# Antibody substitutions against a ferritin-like protein

Target, a ferritin-like domain-containing protein from Bacillales: MALVGELTAIRFYRRLMDMAPNAEHREQIEHAYKDEHKHYRMFAHLYFRLTGRRPDVQPMTVTFATYEEGLKKAFYDEVEAAELYRDTQLLTRSQTIRDIFYEAMTDEMEHAARFSFIYHQL

Starting antibody Fv: VH: QVQLQQSGAELAKPGASVNLSCKASGYTFTEYNIHWVKQRPGQGLEWIGYIYPADGSTSYNQQFKDKATLTADKSSSTAYMQLSRLTYEDSSVYYCARRDANSIDYDFYFDVWGTGTTVTVSS VL: DVLMTQIPLSLPVSLGDQASISCRSSQNLTKKSVLNEFEWYLQKPGQSPKLLIYKISDRFSGVPDRFSGSGSGTDFTLKISRVEAEDLGVYYCFQSYHKPRTFGSGTKLEIK

This is the structural model for those sequences.
């Protein structure tokens, strides 16, 4: 689930960056885009250590008609991801796994703040 | 073979509208953006905007927002650009080009271009 | 709008010469970006543009290794180590980082 979500977000935010009205919006979205690549690498590495296999996941295509609509969806997706990662962190005693999900959770919370901030500029 | 086939030359009067087409073949139409580029005779290239055919979302160069309207028909794998309120400055060759919309490897470029459609505006 | 200024506008060469084309942007294209959205295109007479270089320095499939791209920030260069007849035409740089996306002014590579 997390790997599919991260790959989906990578594709989604790339399109959102292309639609940004100015450099400030693009820069905020690109920050989240970079972090989604980081998260994918962290989770793919963890997956390999736990299973001995590389992940085989297919991203979903996110659709939206306007930049404003897409940005709003991105905000909700980040809030939901933060909740998921928090719940996952709370299910384990492994400090390594807890640290990974804490980093991802706090990044997703940061992204939600960035998206909310630029959304209000519209 | 990946191709973008553009419609034939257009003659129009000032104030009229034209609809240019760009038919895609040899690839999954909804995986690539279709961009439009203007080239005036003997001049350089100007970016107009693009459409993402999967959902019809668009992005425009501000200079062209009141000039060009981009649409796409998924069933025919064809992108369209309508140019409205034509003036003599709209006389140009217009290219469509595809650019990957969904790559995760940072590989974004115009790898396939149409052959161009010449629009001539004269009274 | 980001202005992309190419120098020279016309570059007369003899076949086999080395050629160097400069593209300068009015704004930084690489700061804070991992994408390096800068490309070089060649338009031969009567043809559509064709991709040569993407991500500043990566050669597109089928492009000879005599083409090389370099640069960062606001200054970018395309070099051709040994010009061949098929290399003649107009070269355009392109940036996709700032909106609107913009092409350079063009450099015509032609025989002396």
């Amino acid at each position: 689930m997390a790997l599919v979500g991260e790959l989906t977000a990578i594709r989604f935010y790339r399109r959102l960056m292309d639609m940004a009205p100015n450099a400030e919006h693009r820069e905020q979205i690109e920050h989240a885009y970079k972090d989604e690549h980081k998260h994918y690498r962290m989770f793919a590495h963890l997956y390999f250590r736990l299973t001995g296999r590389r992940p085989d996941v297919q991203p979903m295509t996110v659709t939206f008609a306007t930049y404003e609509e897409g940005l709003k969806k991105a905000f909700y997706d980040e809030v939901e991801a933060a909740e998921l990662y928090r719940d996952t962190q709370l299910l384990t005693r492994s400090q390594t796994i807890r640290d990974i999900f804490y980093e991802a959770m706090t990044d997703e919370m940061e992204h939600a703040a960035r998206f909310s901030f630029i959304y209000h500029q519209l | 073979q990946v191709q973008l086939q553009q419609s034939g030359a257009e003659l129009a009067k000032p104030g009229a509208s034209v609809n240019l087409s760009c038919k895609a073949s040899g690839y999954t139409f909804t995986e690539y953006n279709i961009h439009w580029v203007k080239q005036r005779p003997g001049q350089g290239l100007e970016w107009i905007g693009y459409i993402y055919p999967a959902d019809g979302s668009t992005s425009y160069n501000q200079q062209f927002k009141d000039k060009a309207t981009l649409t796409a028909d998924k069933s025919s794998s064809t992108a369209y650009m309508q140019l409205s309120r034509l003036t003599y400055e709209d006389s140009s060759v217009y290219y469509c080009a595809r650019r990957d919309a969904n790559s995760i490897d940072y590989d974004f470029y115009f790898d396939v271009w149409g052959t161009g459609t010449t629009v001539t505006v004269s009274s | 709008d980001v202005l992309m200024t190419q120098i020279p506008l016309s570059l007369p060469v003899s076949l086999g010469d080395q050629a160097s084309i400069s593209c300068r942007s009015s704004q930084n294209l690489t700061k804070k970006s991992v994408l390096n959205e800068f490309e070089w295109y060649l338009q031969k007479p009567g043809q559509s543009p064709k991709l040569l270089i993407y991500k500043i320095s990566d050669r597109f499939s089928g492009v000879p290794d005599r083409f090389s791209g370099s640069g960062s920030g606001t200054d970018f260069t395309l070099k051709i180590s040994r010009v061949e007849a098929e290399d003649l035409g107009v070269y355009y740089c392109f940036q996709s980082y700032h909106k609107p996306r913009t092409f350079g002014s063009g450099t015509k590579l032609e025989i002396k």

The site spans helical residues between L7 and H37, including R11, R14, R15, D18 and E30, and loop residues including P59 and T61–A65. Antibody residues carry H: (heavy) or L: (light), target residues have no prefix, and numbering is sequential along each chain.

All structures and outcomes here are computed, with no affinity measured. Each candidate modifies the baseline, the best design so far.

## Candidate 1: H:Y52F, H:N102E, H:Y106N, L:Y97L

Problem: H:Y52 lies against R15, H:N102 hydrogen-bonds to R11, H:Y106 contacts Y33 and H37, and L:Y97 contacts R26, with a backbone hydrogen bond. What does replacing all four do?

Solution: The candidate is superior by the score and becomes the baseline. H:E102 forms a salt bridge with R11, replacing that of H:E31, touches R15 and hydrogen-bonds to T61. H:F52 adds contact with T61, H:N106 hydrogen-bonds to Y33, and L:L97 keeps the R26 packing without the hydrogen bond. A carboxylate plausibly suits the two arginines, though no substitution can be credited alone.

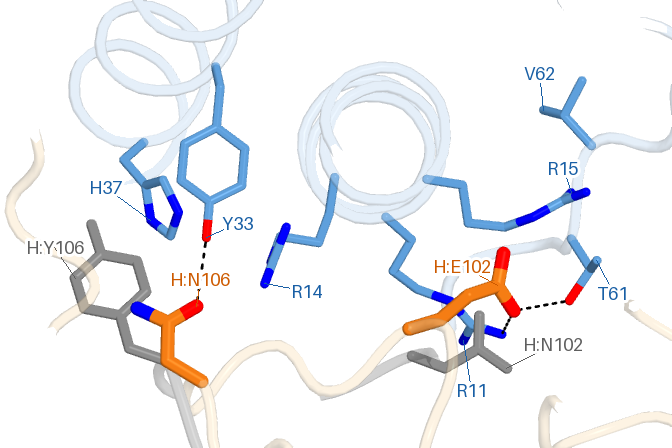
H:N102E and H:Y106N near R11, R15, Y33 and T61, with old side chains gray, new ones orange and target residues blue. The close-ups each come from a single predicted structure, whose polar contacts are dashed; some don't hold up in repeat predictions, and the text doesn't count them.

## Candidate 2: H:D55Y

Problem: In CDR-H2, H:D55 pairs with R15, contacts T63 and F64, and hydrogen-bonds to the F64 backbone. How does tyrosine compare?

Solution: It is far inferior by the score, and the baseline stays. No reliable binding arrangement emerges. A bulky, neutral ring probably cannot replace a short carboxylate serving both an arginine and a loop backbone.

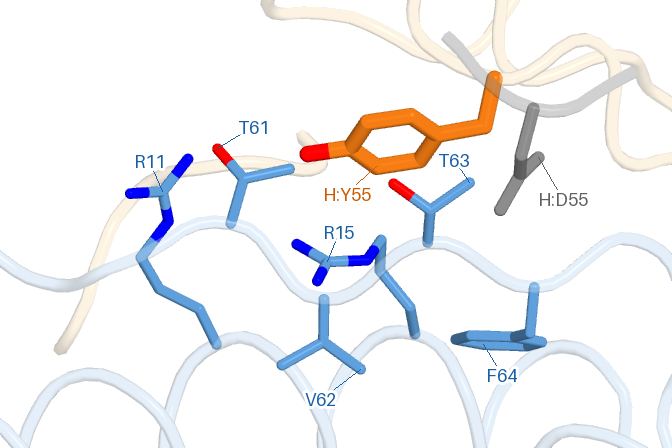
H:D55Y beside R15, T63 and F64.

## Candidate 3: L:N36K, L:F38L

Problem: Neither CDR-L1 residue touches the target consistently. What follows from lysine and leucine here?

Solution: The score rates the pair superior, so both carry forward. Neither makes steady contact, but L:L35 now reaches M17, and L:E37 no longer sits close to the similarly charged D18. A shift in the loop may be responsible.

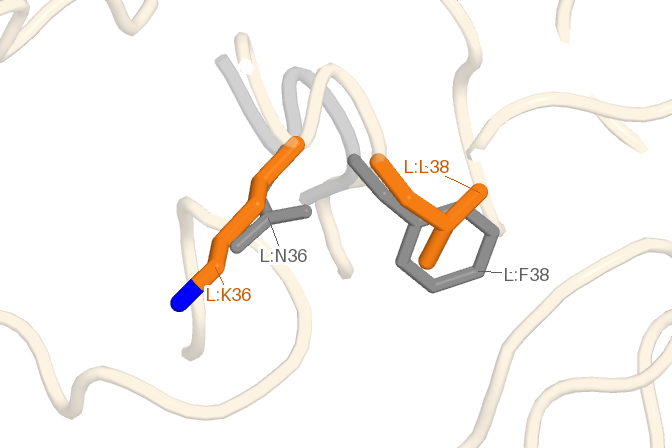
L:N36K and L:F38L, with no target residue near enough to draw.

## Candidate 4: H:A101R

Problem: H:A101, in CDR-H3, only grazes R15. What happens with arginine?

Solution: The result is far inferior by the score and is dropped. Its placement on the target is uncertain. A long, positive side chain may crowd the interface or repel R15.

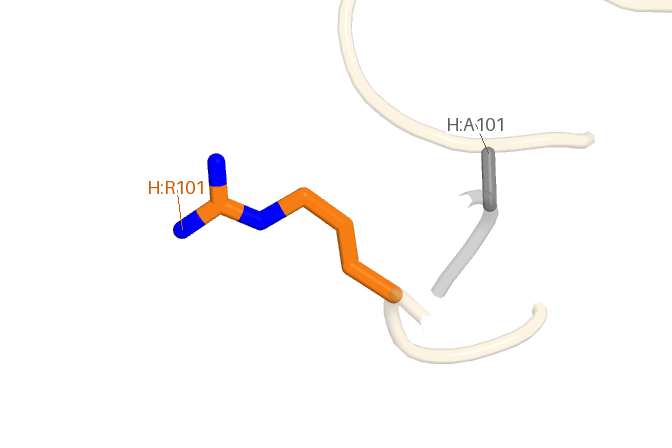
H:A101R, with the variant overlaid on the earlier design's pose and no target residue near enough to draw.

## Candidate 5: L:L97I, L:K99P

Problem: In CDR-L3, L:L97 rests on R26, while L:K99 brushes M19 and A20. How do isoleucine and proline fare?

Solution: By the score they are inferior, leaving the baseline unchanged. L:I97 trades packing on R26 for a backbone hydrogen bond, and L:P99 contacts P21 and N22. L:E37 again approaches D18, and H:N106 switches its hydrogen bond from R14 to Y33. Lost packing or a stiffer loop could outweigh the new contacts.

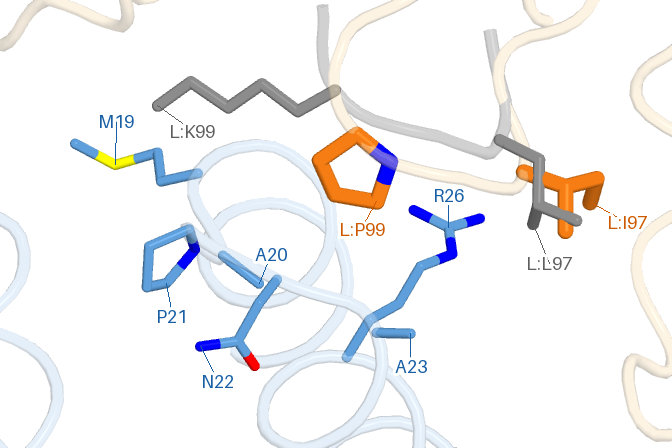
L:L97I and L:K99P near M19, P21, N22 and R26.

## Candidate 6: H:D107Y

Problem: H:D107 in CDR-H3 has no lasting target contact. What is the effect of tyrosine?

Solution: This candidate is superior by the score and takes over as baseline. H:Y107 also lacks steady contact. Elsewhere, H:I104 reaches P59 and L:R101 hydrogen-bonds to the D18 backbone, while contacts with A65, R14 and E30 drop out. The effect may be indirect, and these contacts do not clearly explain it.

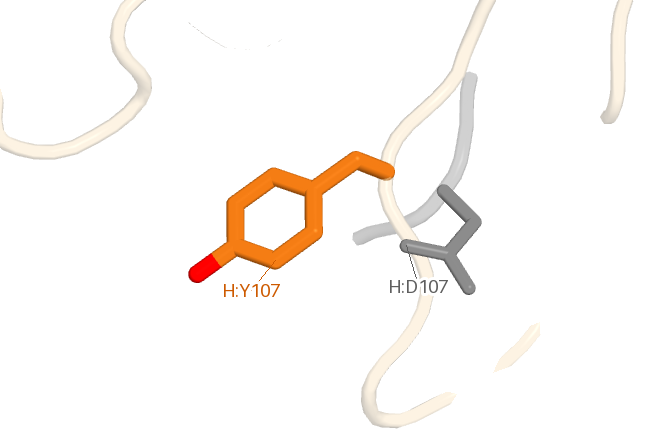
H:D107Y, with no target residue near enough to draw.

## Candidate 7: H:D55F, H:F108W

Problem: H:D55 bonds to R15 and the F64 backbone, and H:F108 lies against R14. How do larger side chains perform at both positions?

Solution: The score finds them far inferior, and neither is kept. H:F55 spreads over R15 and T61–F64 but loses both polar bonds, while H:W108 still contacts R14. H:F52 and H:E102 lose T61, and H:E102 also loses R15. Given the result with H:D55Y, removing the aspartate is the likelier cause.

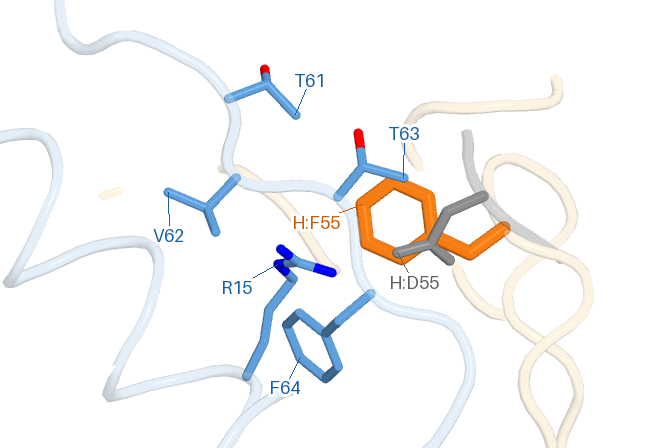
H:D55F beside R15 and T61–F64.

## Candidate 8: H:F108L, L:S33P

Problem: H:F108 contacts R14, and L:S33 hydrogen-bonds to E30. What do leucine and proline change?

Solution: The baseline holds, as this pair is far inferior by the score. H:L108 still meets R14, but L:P33 hardly reaches E30. R26 gains a salt bridge with L:E37 but also nears the positive L:R101. Losing either serine's hydroxyl or the aromatic face against arginine could explain the drop.

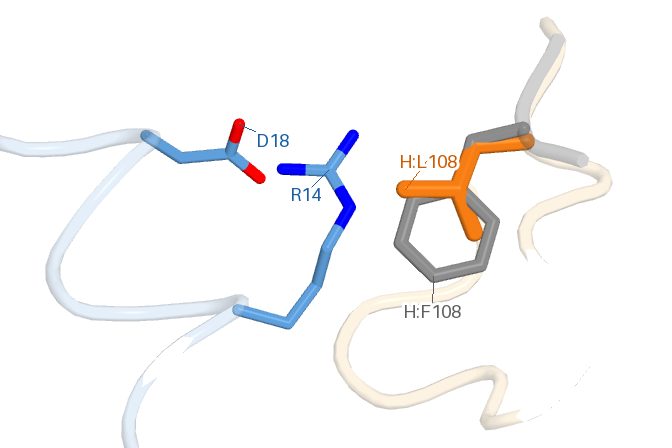
H:F108L near R14 and D18.

## Candidate 9: H:S57T, L:L35R

Problem: H:S57 hydrogen-bonds to R15, and L:L35 nestles against M17. How do threonine and arginine compare?

Solution: Far inferior by the score, the candidate is discarded. The model cannot settle on a bound position. Arginine may be ill suited to nonpolar M17 and nearby positive R14, although threonine's extra methyl could also interfere.

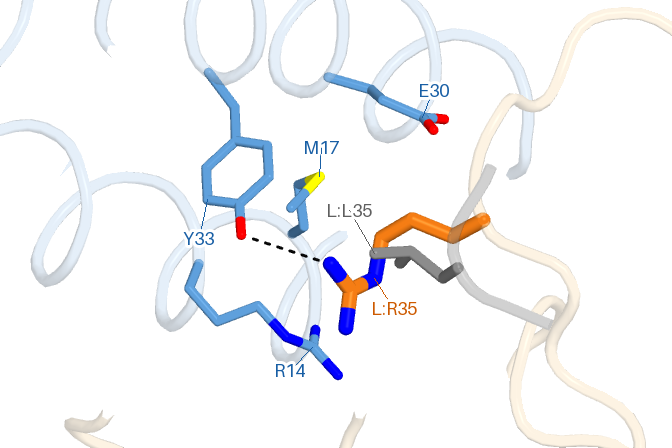
L:L35R near R14, M17, E30 and Y33.

## Candidate 10: H:Y50F, L:S96A

Problem: H:Y50 only skims R15, D18 and M19, and L:S96 makes no steady contact. What comes of removing both hydroxyls?

Solution: The candidate is superior by the score and replaces the baseline. H:F50 settles against D18 and M19, while L:A96 still has no steady contact. L:L35 picks up R14, and H:I104 loses P59. The less polar ring may fit better beside methionine, but its contribution is not isolated.

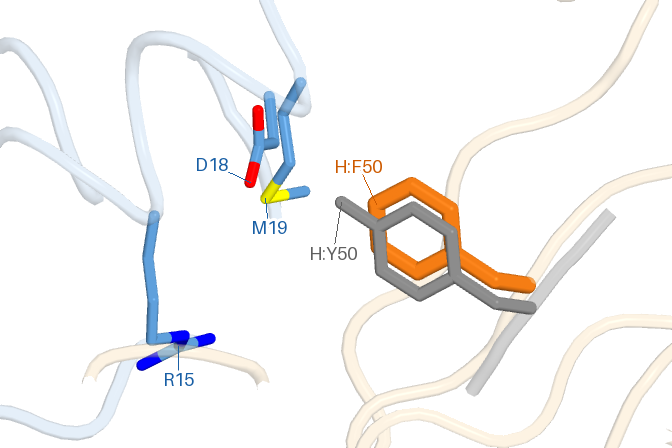
H:Y50F beside R15, D18 and M19.

## Candidate 11: H:F50V, H:D105N

Problem: H:F50 covers D18 and M19, while H:D105 makes glancing contact with H37. What do valine and asparagine do?

Solution: They prove far inferior by the score and are not retained. No dependable pose is found. Valine may be too short to replace the ring, though losing the charge at H:105 could also matter.

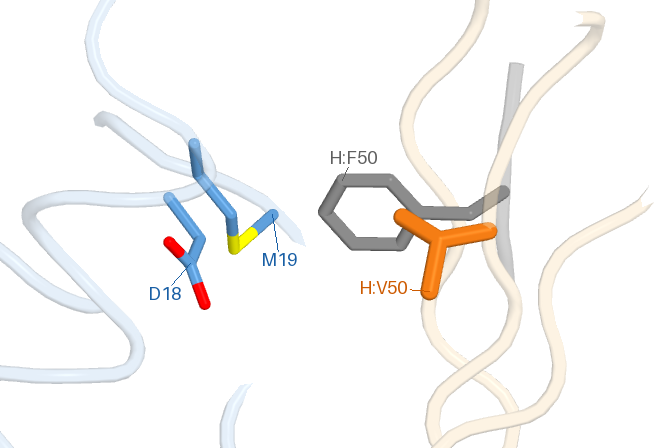
H:F50V beside D18 and M19.

## Candidate 12: H:F52D, L:V34T

Problem: H:F52 rests on R15 and T61. L:V34 contacts K34 and hydrogen-bonds to E30 through its backbone. How do polar replacements fare?

Solution: The score places them far inferior to the baseline, which remains. The binding geometry is unresolved. Although aspartate could attract R15, both substitutions remove nonpolar surface, which may matter more.

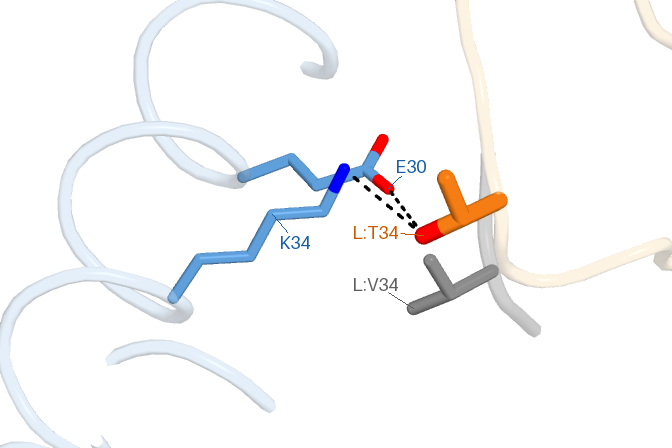
L:V34T beside E30 and K34.

## Candidate 13: H:F52K, L:R101K

Problem: H:F52 contacts R15 and T61, while L:R101 holds D18 by a salt bridge and a hydrogen bond to its backbone. What if both become lysine?

Solution: This version is far inferior by the score and is set aside. H:K52 loses T61 and brings positive charge beside R15. L:K101 keeps only the salt bridge, and H:E102 loses its packing on R11 and R15. Since candidates with either charge at H:52 fare poorly, the ring itself may matter, though each includes a second substitution.

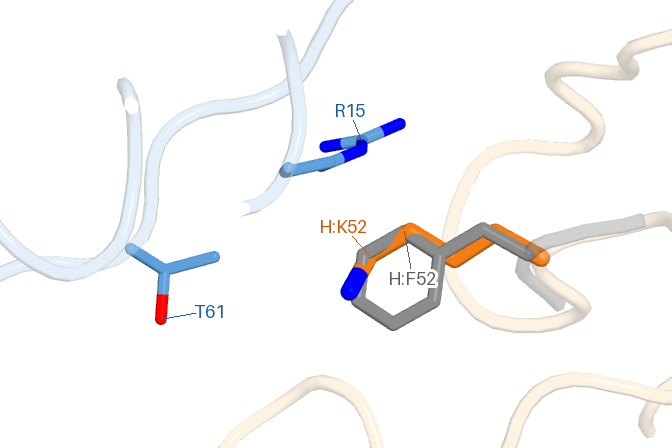
H:F52K beside R15 and T61.

## Candidate 14: H:I104F, L:K32Y

Problem: H:I104 fits against L7, I10 and R11, and L:K32 lies along E27. What is the outcome with aromatic residues?

Solution: The pair is far inferior by the score, so the baseline stands. H:F104 keeps L7 and I10 but loses R11, and L:Y32 still touches E27. The ring may fit this patch less well than isoleucine, or the lysine's charge may be missed beside glutamate.

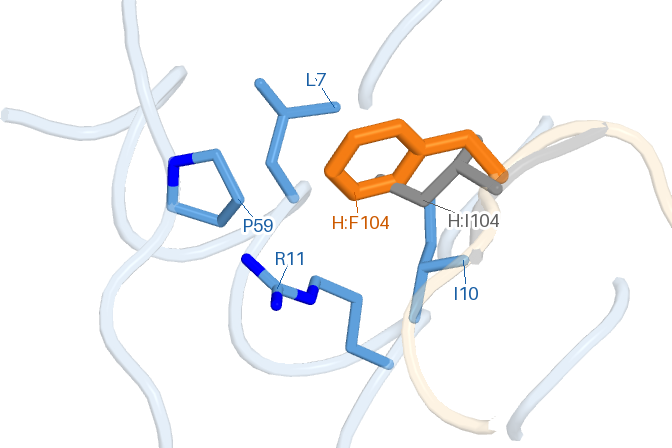
H:I104F near L7, I10, R11 and P59.

## The resulting design

Candidate 10 is the overall best, far superior to the start by the score, with a confidently predicted interface. It carries H:Y50F, H:Y52F, H:N102E, H:Y106N, H:D107Y, L:N36K, L:F38L, L:S96A and L:Y97L.

Final sequence: VH: QVQLQQSGAELAKPGASVNLSCKASGYTFTEYNIHWVKQRPGQGLEWIGFIFPADGSTSYNQQFKDKATLTADKSSSTAYMQLSRLTYEDSSVYYCARRDAESIDNYFYFDVWGTGTTVTVSS VL: DVLMTQIPLSLPVSLGDQASISCRSSQNLTKKSVLKELEWYLQKPGQSPKLLIYKISDRFSGVPDRFSGSGSGTDFTLKISRVEAEDLGVYYCFQALHKPRTFGSGTKLEIK

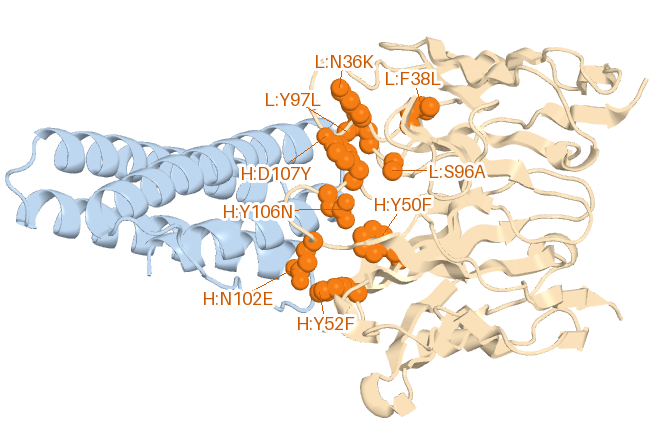
The whole final complex, with the target pale blue, the binder pale orange and side chains that differ from the start as orange spheres.

## What this target wants

The predictions favor carboxylates facing the target's arginines: H:D55 at R15, H:E102 at R11 and L:E37 at R14. Opposite the acidic residues, they favor L:R101 at D18 and hydrogen bonds to E30 from L:S33 and the L:V34 backbone.

Around these, the best design places phenylalanines at H:50, H:52 and H:108, against M19, R15 and R14 respectively. Branched nonpolar residues complete the fit, with H:I104 on L7 and I10, L:L35 on M17 and L:L97 on R26. Positions without steady contact, such as H:107, can also matter.

The clearest things to avoid are tyrosine at H:55 and arginine at H:101, each tested alone. Less certainly, paired substitutions argue against charge at H:52 or L:35, shrinking the rings, enlarging H:I104 and proline at L:33 or L:99.